# Tracing a minibinder's interface with an archaeal biotin/lipoyl-binding protein

The surface covered by this 69-residue minibinder is a largely hydrophobic stretch of strands and loops, bordered by charged side chains, on a biotin/lipoyl-binding protein from Archaea. Every structure and binding outcome described here came from calculation rather than experiment.

Target sequence: MEDIIVRIDGKEHHVKVEETPEGKIKVYAGGEVFEIDQQPGKDLPSLNFGKAGGAVEEGTIVAPLPGVVTAVNVKPGDKVGKGQVLVKIIAMKMENEILAPRDGEVKEVRAKKDANVNKGEVVVVLK

Starting binder sequence: SIYDIKELAEKLEKLKDMSIRTLRRLLIVLMILGNQLMAAGEISEETEKIFDEIIDKIQEIIEEKKKNQ

Co-folded model of the target and the binder:
């Protein structure tokens, strides 16, 4: 296990990194754990946001960070389960998956593939 | 190891002295931290551009080192 400290705007961010026996990289940052596949080529690691980054009114799911929408996996009328991927956003060369925070039915989809989104912009509404 | 992102951006050529192993770990760490800061709303536009510049350079150097092996 290696300790890496990154100083950003005068603030230190402490990260722990280790390699698993399977050859993956495990990263401990901000109280979260990430496991990254080191496959050759153009691999984008993924982050999962189990609840859209803002606490929202019931059923309104927002983009947790700015980025570009790479996938919209749902349509109005679809039934979704907690943890189901609704939308994917790429930012900082990393794919971010926006998950359904609960079971529900899709009322509206505002995210559009290849469109830019801002933090806090509504991407999906559940009922 | 301690890395200051402004110092890294000012001296990008020094990244070439790092092993591929170190560069990959740093790359992943920067990507994760950058995304966490963006999600928290704690990153300036200037700092975001610095992250992008370093990440792009690390990827370039890794590819160059692979070709020379």
């Amino acid at each position: 296990m290696e300790d890496i400290i990154v100083r950003i705007d005068g603030k230190e961010h402490h990260v722990k990194v280790e390699e698993t026996p399977e050859g993956k990289i495990k990263v401990y940052a901000g109280g979260e754990v990430f496991e990254i596949d080191q496959q050759p080529g153009k691999d984008l690691p993924s982050l999962n946001f189990g609840k859209a980054g803002g606490a929202v009114e019931e059923g309104t799911i927002v983009a947790p960070l700015p980025g570009v929408v790479t996938a919209v996996n749902v349509k109005p009328g679809d039934k979704v389960g907690k943890g189901q991927v609704l939308v994917k956003i790429i930012a900082m060369k990393m794919e971010n998956e926006i998950l359904a925070p609960r079971d529900g039915e899709v009322k509206e989809v505002r995210a559009k593939k290849d469109a830019n989104v801002n933090k806090g912009e509504v991407v999906v509404v559940l009922k | 190891s301690i890395y200051d992102i402004k110092e890294l951006a000012e001296k990008l050529e020094k990244l070439k002295d790092m092993s591929i192993r170190t560069l990959r770990r740093l790359l992943i760490v920067l990507m994760i931290l950058g995304n966490q800061l963006m999600a928290a709303g704690e990153i300036s536009e200037e700092t975001e551009k610095i992250f992008d510049e370093i990440i792009d350079k690390i990827q370039e150097i890794i590819e160059e080192k692979k070709k020379n092996q």

In the starting model, the binder's opening residues paired with the target strand running from D3 to R7. A central helix, including binder residues 25 to 39, lay across target residues such as V15, V27, F34 and M94. The binder's last helix reached target I8, M92 and K93. Each candidate was made from the best design so far and compared with it, and its substitutions were carried forward only if it came out ahead.

## The paired strand and the hydrophobic face

I5V+E48L left predicted binding about the same. Binder V5 kept the backbone hydrogen bond to target R7 but no longer reached I8, while binder L48 settled against target M92, which the glutamate had only grazed. Binder L30 and L37 also lost contacts, so gains and losses may have cancelled.

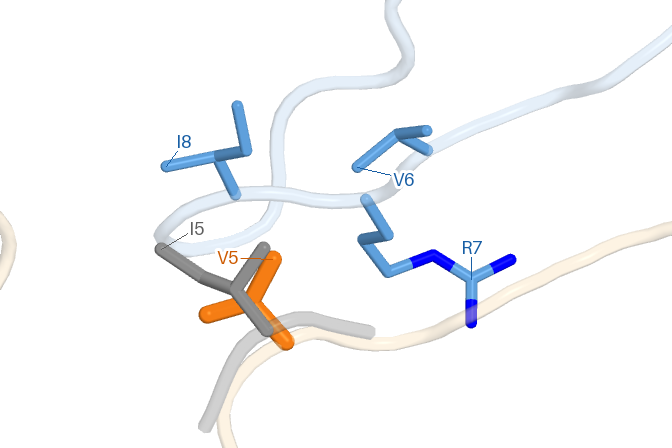
Binder substitution I5V beside target V6, R7 and I8, with the old side chain gray, the new one orange and target residues blue. These views use one predicted model apiece and draw its polar contacts as dashes; some don't hold up in repeat predictions, and the text doesn't count them.

I32F+E48Y was neither favored nor disfavored by the calculation. The ring at binder position 32 stayed against target V27 and F34 and exchanged M94 for A29, while binder Y48 leaned on target M92. Binder Q36 lost its hydrogen bond to the target A29 backbone, possibly offsetting the added nonpolar contact.

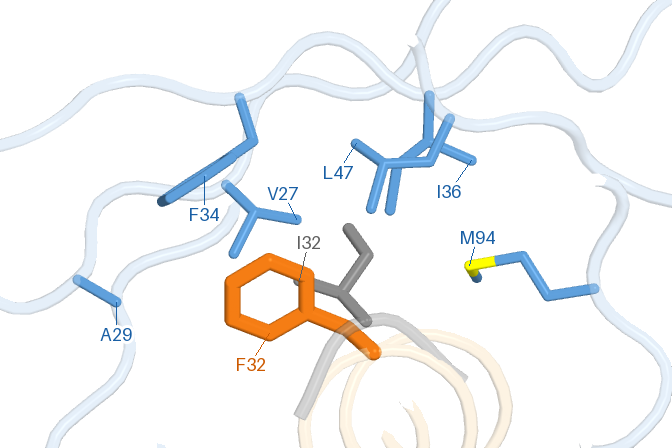
Binder I32F among target V27, A29, F34 and M94.

Y3L+I28F+D52E+I55L came out about level by the score. Binder L3 lost the tyrosine's contact with target I4 but preserved its strand pairing, which uses backbone atoms. Binder F28 kept target I36 and traded I25 for P45. On the last helix, E52 remained marginal, and L55 covered target M92 and K93 as isoleucine had.

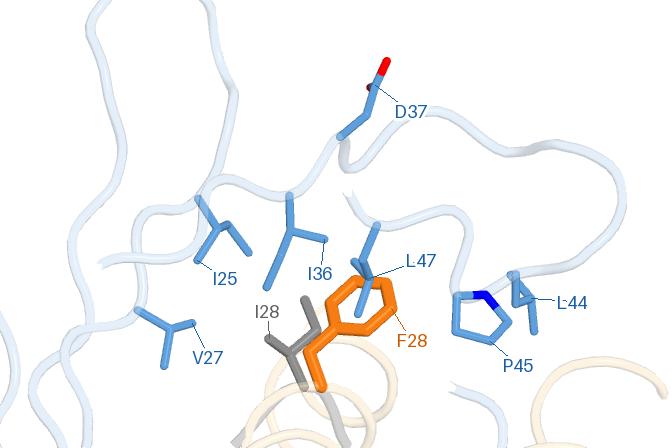
Binder I28F near target I25, I36 and P45.

With I5M+A39G, predicted binding was essentially unchanged. Binder M5 rested on target V6 instead of I8 and kept the backbone bond to R7. Removing the methyl group at binder position 39 gave up target F49, although the glycine made a backbone hydrogen bond to target K119.

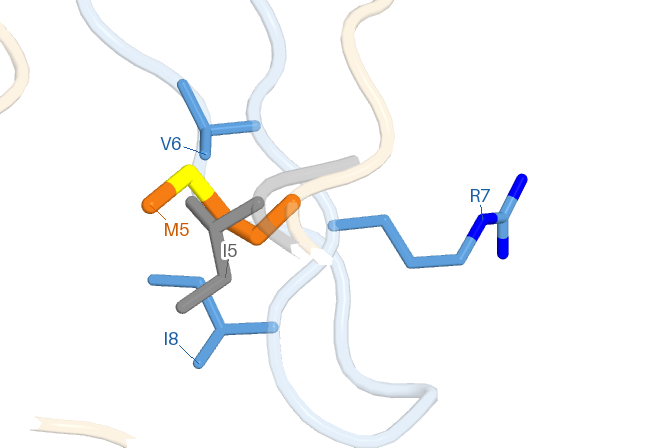
Binder I5M alongside target V6, R7 and I8.

L30F+T47R was computed to be roughly neutral. Binder F30 touched target V6 as leucine had, and R47 replaced a hydrogen bond to target D9 with a salt bridge while lying against I8. Binder L33 and L37 lost contact with target V15 and I8, respectively. Charged groups must shed water to pair, which may also have limited the return on the new bridge.

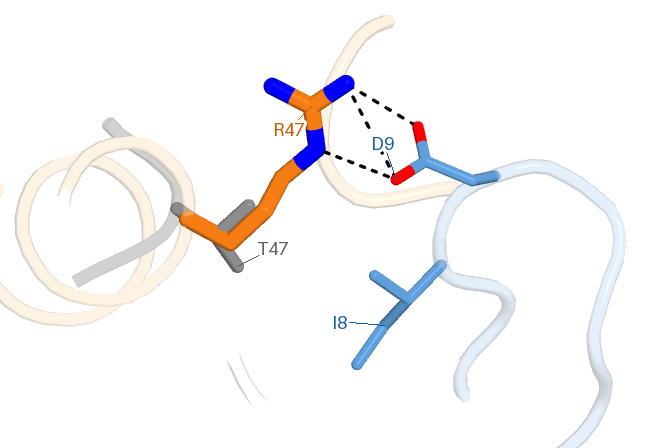
Binder T47R next to target I8 and D9.

## The target's M92 loop and the central helix

D52M+I55L gave stronger predicted binding and became the best design so far. Binder D52 had scarcely reached target M92, whereas methionine lay against both M92 and K93. Binder L55 kept those same partners, and Q59 gained contact with target K93. A flexible nonpolar chain suits both a methionine and the hydrocarbon stem of a lysine. Since I55L had already appeared in a neutral candidate, M52 seemed the likelier contributor, though it was not tested alone.

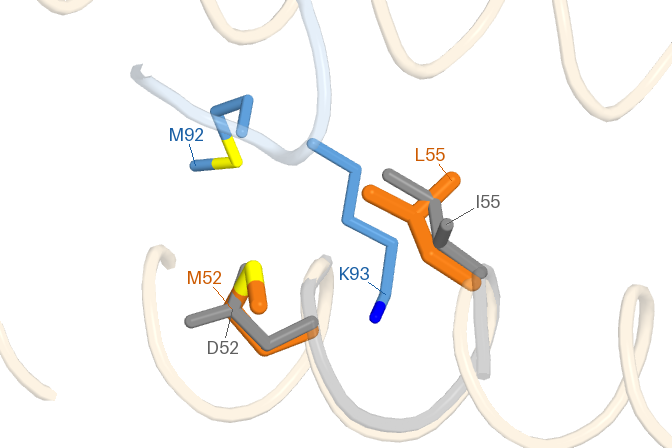
Binder I55L and D52M beside target M92 and K93.

I32Q+A39V+M52I+D56F was strongly disfavored by the calculation. Binder Q32 placed a polar amide against target V27 and F34 and lost M94. Binder I52 no longer reached target K93, F56 replaced the salt bridge to that lysine with nonpolar contact, and V39 exchanged a backbone bond to target K119 for contact with A52. The whole binder also shifted. Burying an amide and removing a charge pair were both plausible costs.

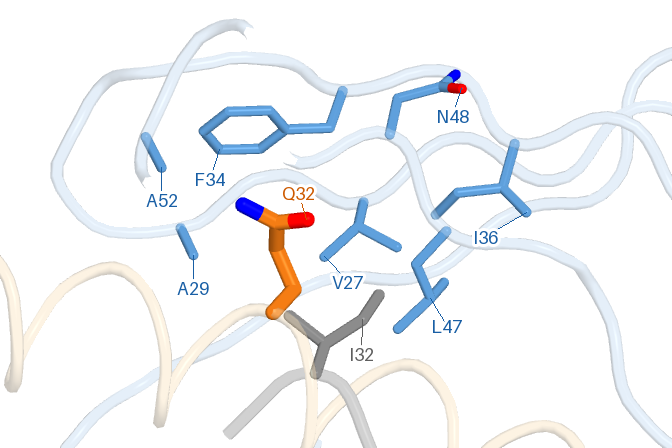
Binder I32Q among target V27, F34, I36 and L47.

I32V+N35I+M38L+A39M was superior by the score, and all four substitutions were carried forward. Binder V32 sat against target V27, F34 and I36. Binder I35 gave up the asparagine's hydrogen bonds to target A91 and N96 and nestled against L65, A91 and M92. Binder L38 covered target L65, P66 and M92, while M39 reached F49 and kept its backbone bond to K119. Together, these changes suggested that nonpolar fit here could outweigh lost hydrogen bonds.

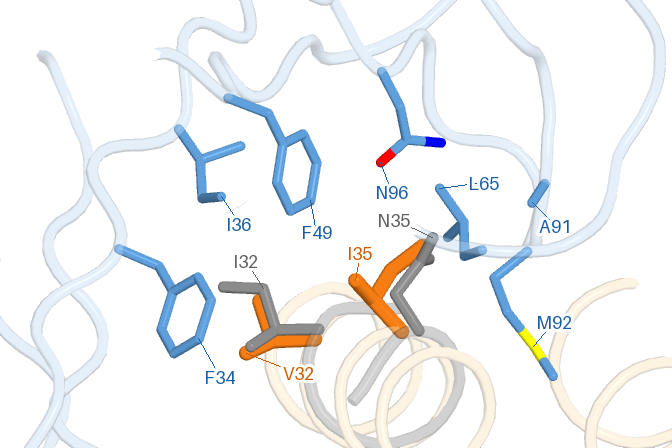
Binder N35I and I32V with target F34, I36, L65, A91, M92 and N96.

## The target's first strand and its neighbors

Predicted binding was weaker with D4E+R25E+L37F+F51H. Binder R25 had formed a salt bridge with target E2, so glutamate there put like charges together, a likely penalty. Binder H51 also lost the phenylalanine's contact with target I8. Binder E4 preserved the bridge to target R7 and F37 added contact with H13, evidently without compensating.

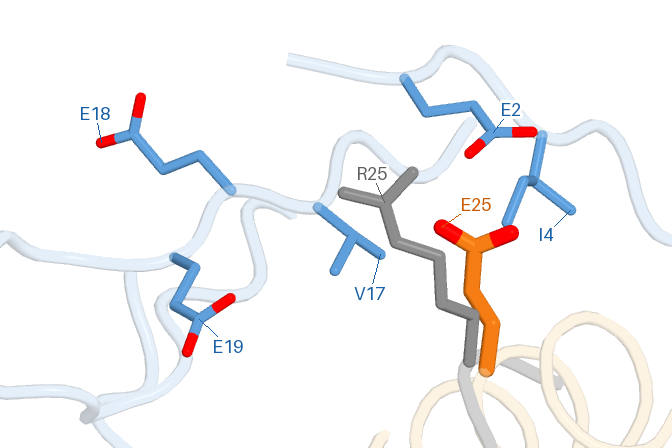
Binder R25E near target E2, I4 and V17.

I2T+E63K was computed to be favorable and was kept. Binder T2 touched target I5 just as isoleucine had, and position 63 made no lasting target contact before or after. Elsewhere, binder Q36, M39 and E48 gained contact with target G30, F34 and M92, respectively, while some hydrogen bonds disappeared. The contacts at the substituted positions did not explain the improvement.

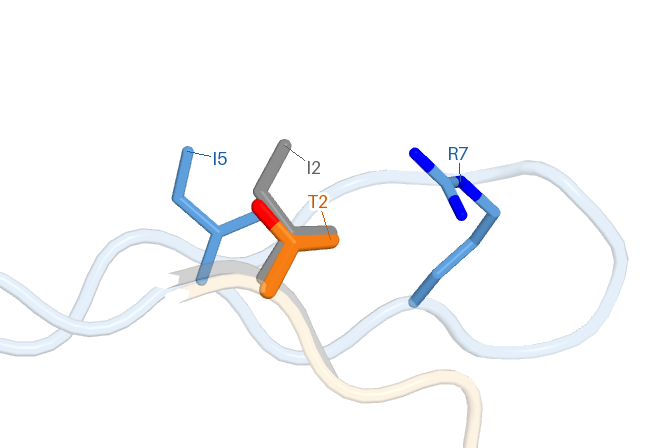
Binder I2T beside target I5 and R7.

## Along the central helix

I28F+M39Q was inferior by the score. Binder F28 added target I36 and P45 to its contact with I25, but binder V32 lost I36. Binder Q39 held target F49 and K119 while letting go of F34. Because I28F had appeared in a neutral candidate, suspicion fell more on the polar glutamine beside aromatic rings, though the two were not separated.

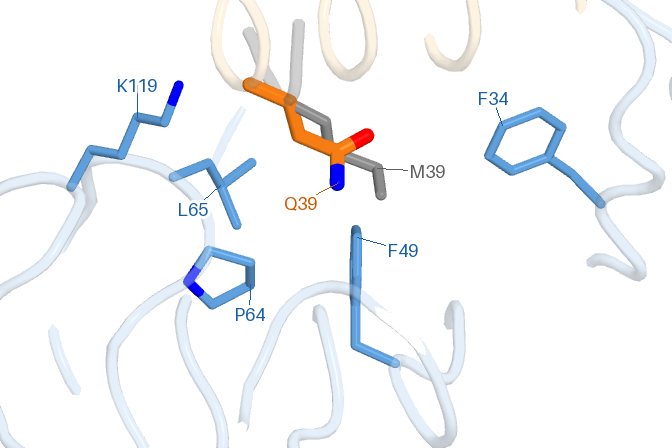
Binder M39Q near target F34, F49 and K119.

L33F+Q36V+E48A+Q59N made predicted binding much weaker. Binder L33 had fitted against target V6, H13 and V15, whereas phenylalanine met V6 and I8. Binder position 36 left target A29, G30 and F34 for I8 and H13. Binder A48 largely withdrew from target M92, and N59 moved from K93 to L44. So many changed partners suggested that the helices no longer sat as before.

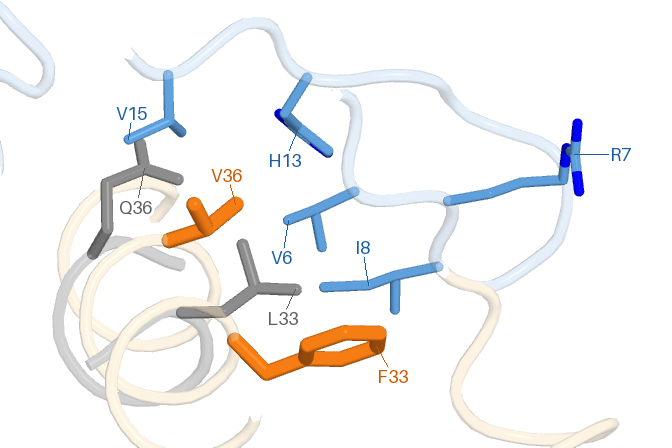
Binder L33F and Q36V near target V6, I8, H13 and V15, with the old binder laid onto the new pose.

The calculation found little difference with I5V+M31Q, and neither was retained. Binder V5 again lost target I8. Binder M31 had rested on target P45, K93 and M94; glutamine kept M94 and hydrogen-bonded to the backbone of M92 and K93. A polar group was probably tolerable here because it found partners.

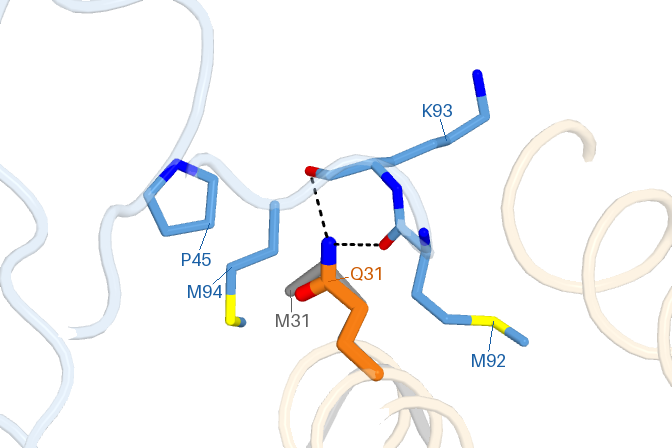
Binder M31Q beside target P45, M92, K93 and M94.

## The charged margins and the hydrophobic center

I5A+K6Q+T47I+Q59E was favored by the calculation and became the best design so far. Binder A5 lost target I8 but kept its backbone bond to R7, while binder I47 now leaned on I8. Binder Q6 replaced a salt bridge to target D9 with hydrogen bonds to its side chain and backbone, and E59 added a salt bridge to target K93. The new contacts were chemically well matched, but no single substitution could be credited.

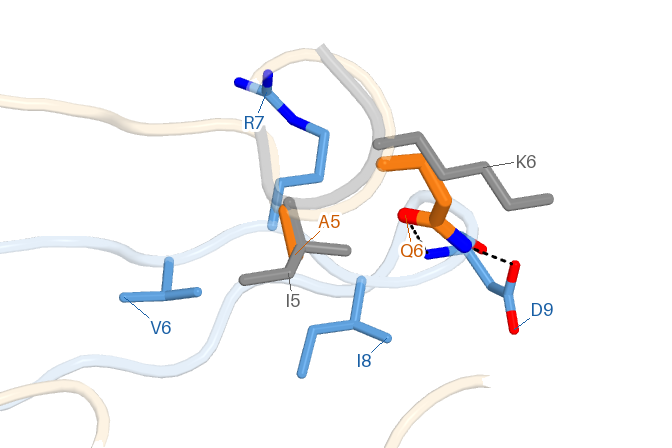
Binder I5A and K6Q along target V6, R7, I8 and D9.

V32L+G41Y was computed to be highly unfavorable. Binder L32 kept target V27 and F34 but lost I36, and Y41 pressed against target K119, which glycine had only brushed. Leucine branches differently from valine and may have fitted poorly. Alternatively, the binder loop may have needed glycine's backbone freedom at position 41.

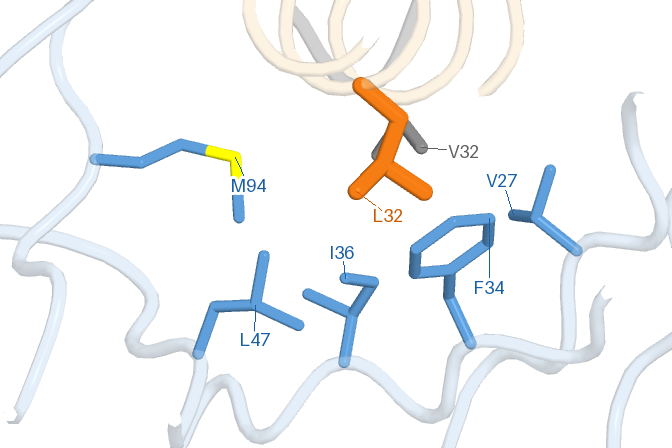
Binder V32L among target V27, F34 and I36.

Y3I+V29R was far inferior by the score. Binder I3 lost both the contact with target I4 and the backbone bonds to I5 and R7, bonds that leucine had earlier preserved. Binder R29 brought a charge against target I4, V15 and V17, where valine had offered a nonpolar surface. Disrupted strand pairing and an uncompensated charge were both likely costs.

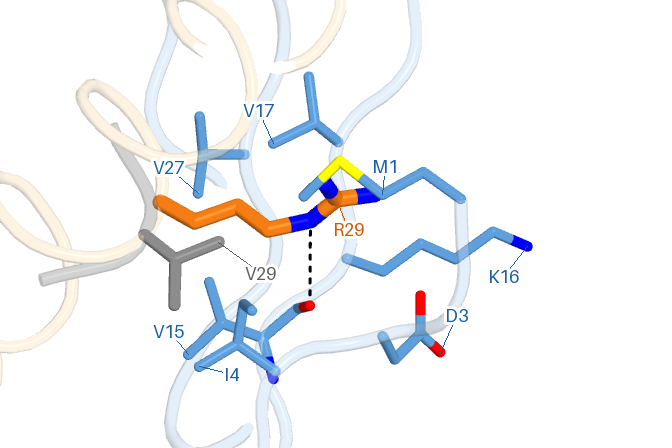
Binder V29R near target I4, V15 and V17.

R25N+V32I weakened predicted binding. Binder N25 made only a hydrogen bond to target E2, giving up arginine's salt bridge and its contacts with I4 and V17. Binder I32 added target L47 and M94 to valine's partners, yet binder M39 lost target F34. As with R25E, the result was consistent with a useful role for arginine's charge and length.

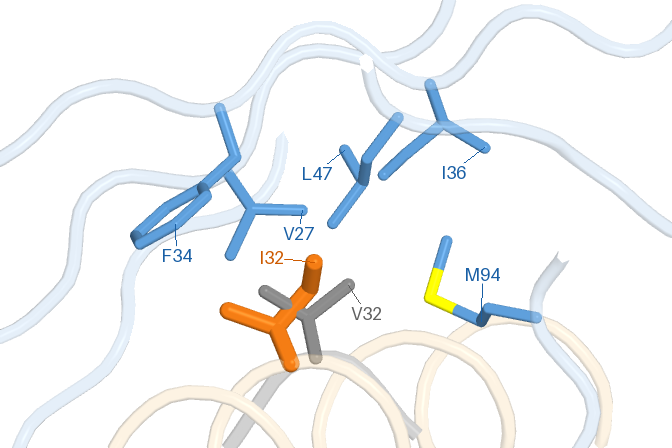
Binder V32I with target V27, F34, I36, L47 and M94.

The calculation heavily disfavored D4G+A5E+L30R+V32W. Binder G4 and E5 made no lasting target contact, and residues 1 to 3 lost interactions with the target strand, perhaps because flexible glycine loosened the segment. Binder R30 set a charge beside nonpolar target V6. Binder W32 spread onto target V15 and A29 as well as valine's partners, but broader contact did not rescue the candidate.

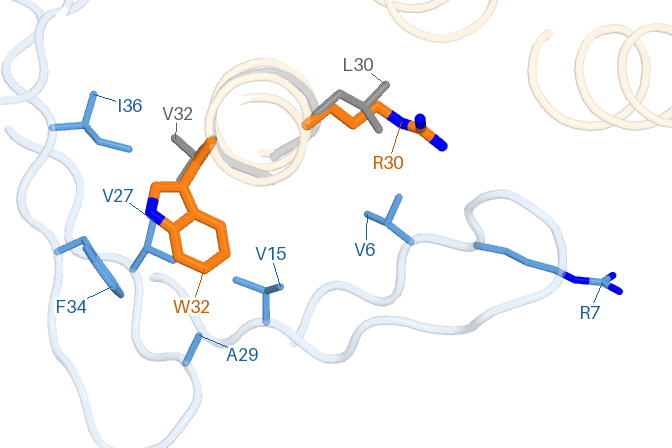
Binder V32W and L30R with target V6, V15, V27, A29 and F34.

D4L+A5V led to far weaker predicted binding. Binder L4 still lay against target R7, and V5 kept its backbone bond there while gaining I8, although binder Q6 lost its bond to the target D9 backbone. These modest changes did not readily explain so large a drop. Valine at position 5 had been tolerated earlier, so losing the negative charge beside target R7 was one possible cause.

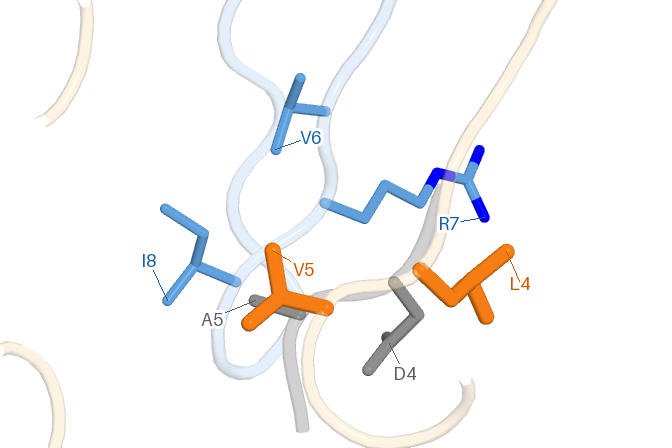
Binder A5V and D4L beside target V6, R7 and I8.

## The interface as a whole

The best design overall carried I2T+I5A+K6Q+I32V+N35I+M38L+A39M+T47I+D52M+I55L+Q59E+E63K. Its predicted binding was far stronger than that of the starting design, and its interface was modelled with confidence.

Final binder sequence: STYDAQELAEKLEKLKDMSIRTLRRLLIVLMVLGIQLLMAGEISEEIEKIFMEILDKIEEIIKEKKKNQ

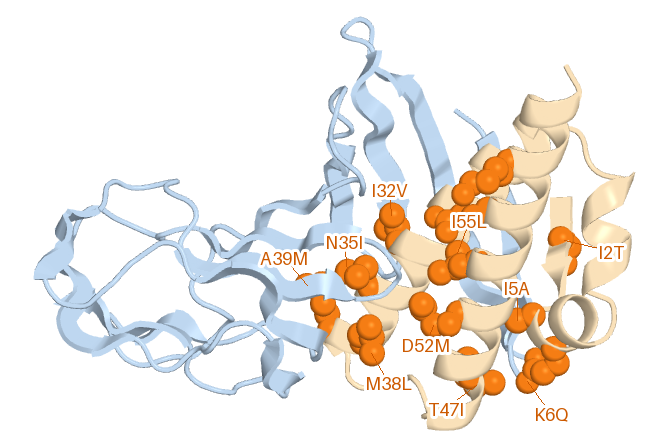
The whole final complex, with the target pale blue, the binder pale orange and side chains that differ from the start as orange spheres.

Because substitutions always came in groups, preferences at individual positions remain inferences. At the target's first strand, the predictions favored intact backbone pairing through binder residues 1 to 5, an acidic residue at position 4 beside target R7, and a hydrogen-bonding side chain at position 6 for target D9.

Along the central helix, they favored aliphatic side chains at binder positions 28, 29, 30, 33, 35 and 38, a compact valine at 32 against target V27, F34 and I36, and methionine at 39 reaching target F34 and F49. On the last helix, they favored nonpolar residues at 47, 51, 52 and 55 to cover target I8, M92 and the stem of K93. Complementary charges framed this surface, with binder R25 facing target E2 and binder D56 and E59 facing target K93.

The disfavored candidates pointed to what to avoid: loosening the paired strand, placing an acid opposite target E2, putting charged or polar groups at binder positions 29, 30 or 32, enlarging binder V32 or L33, and replacing the loop glycine at 41 with a bulky residue. Overall, the predictions favored a closely fitted nonpolar center, with polar groups placed where the target offered them partners.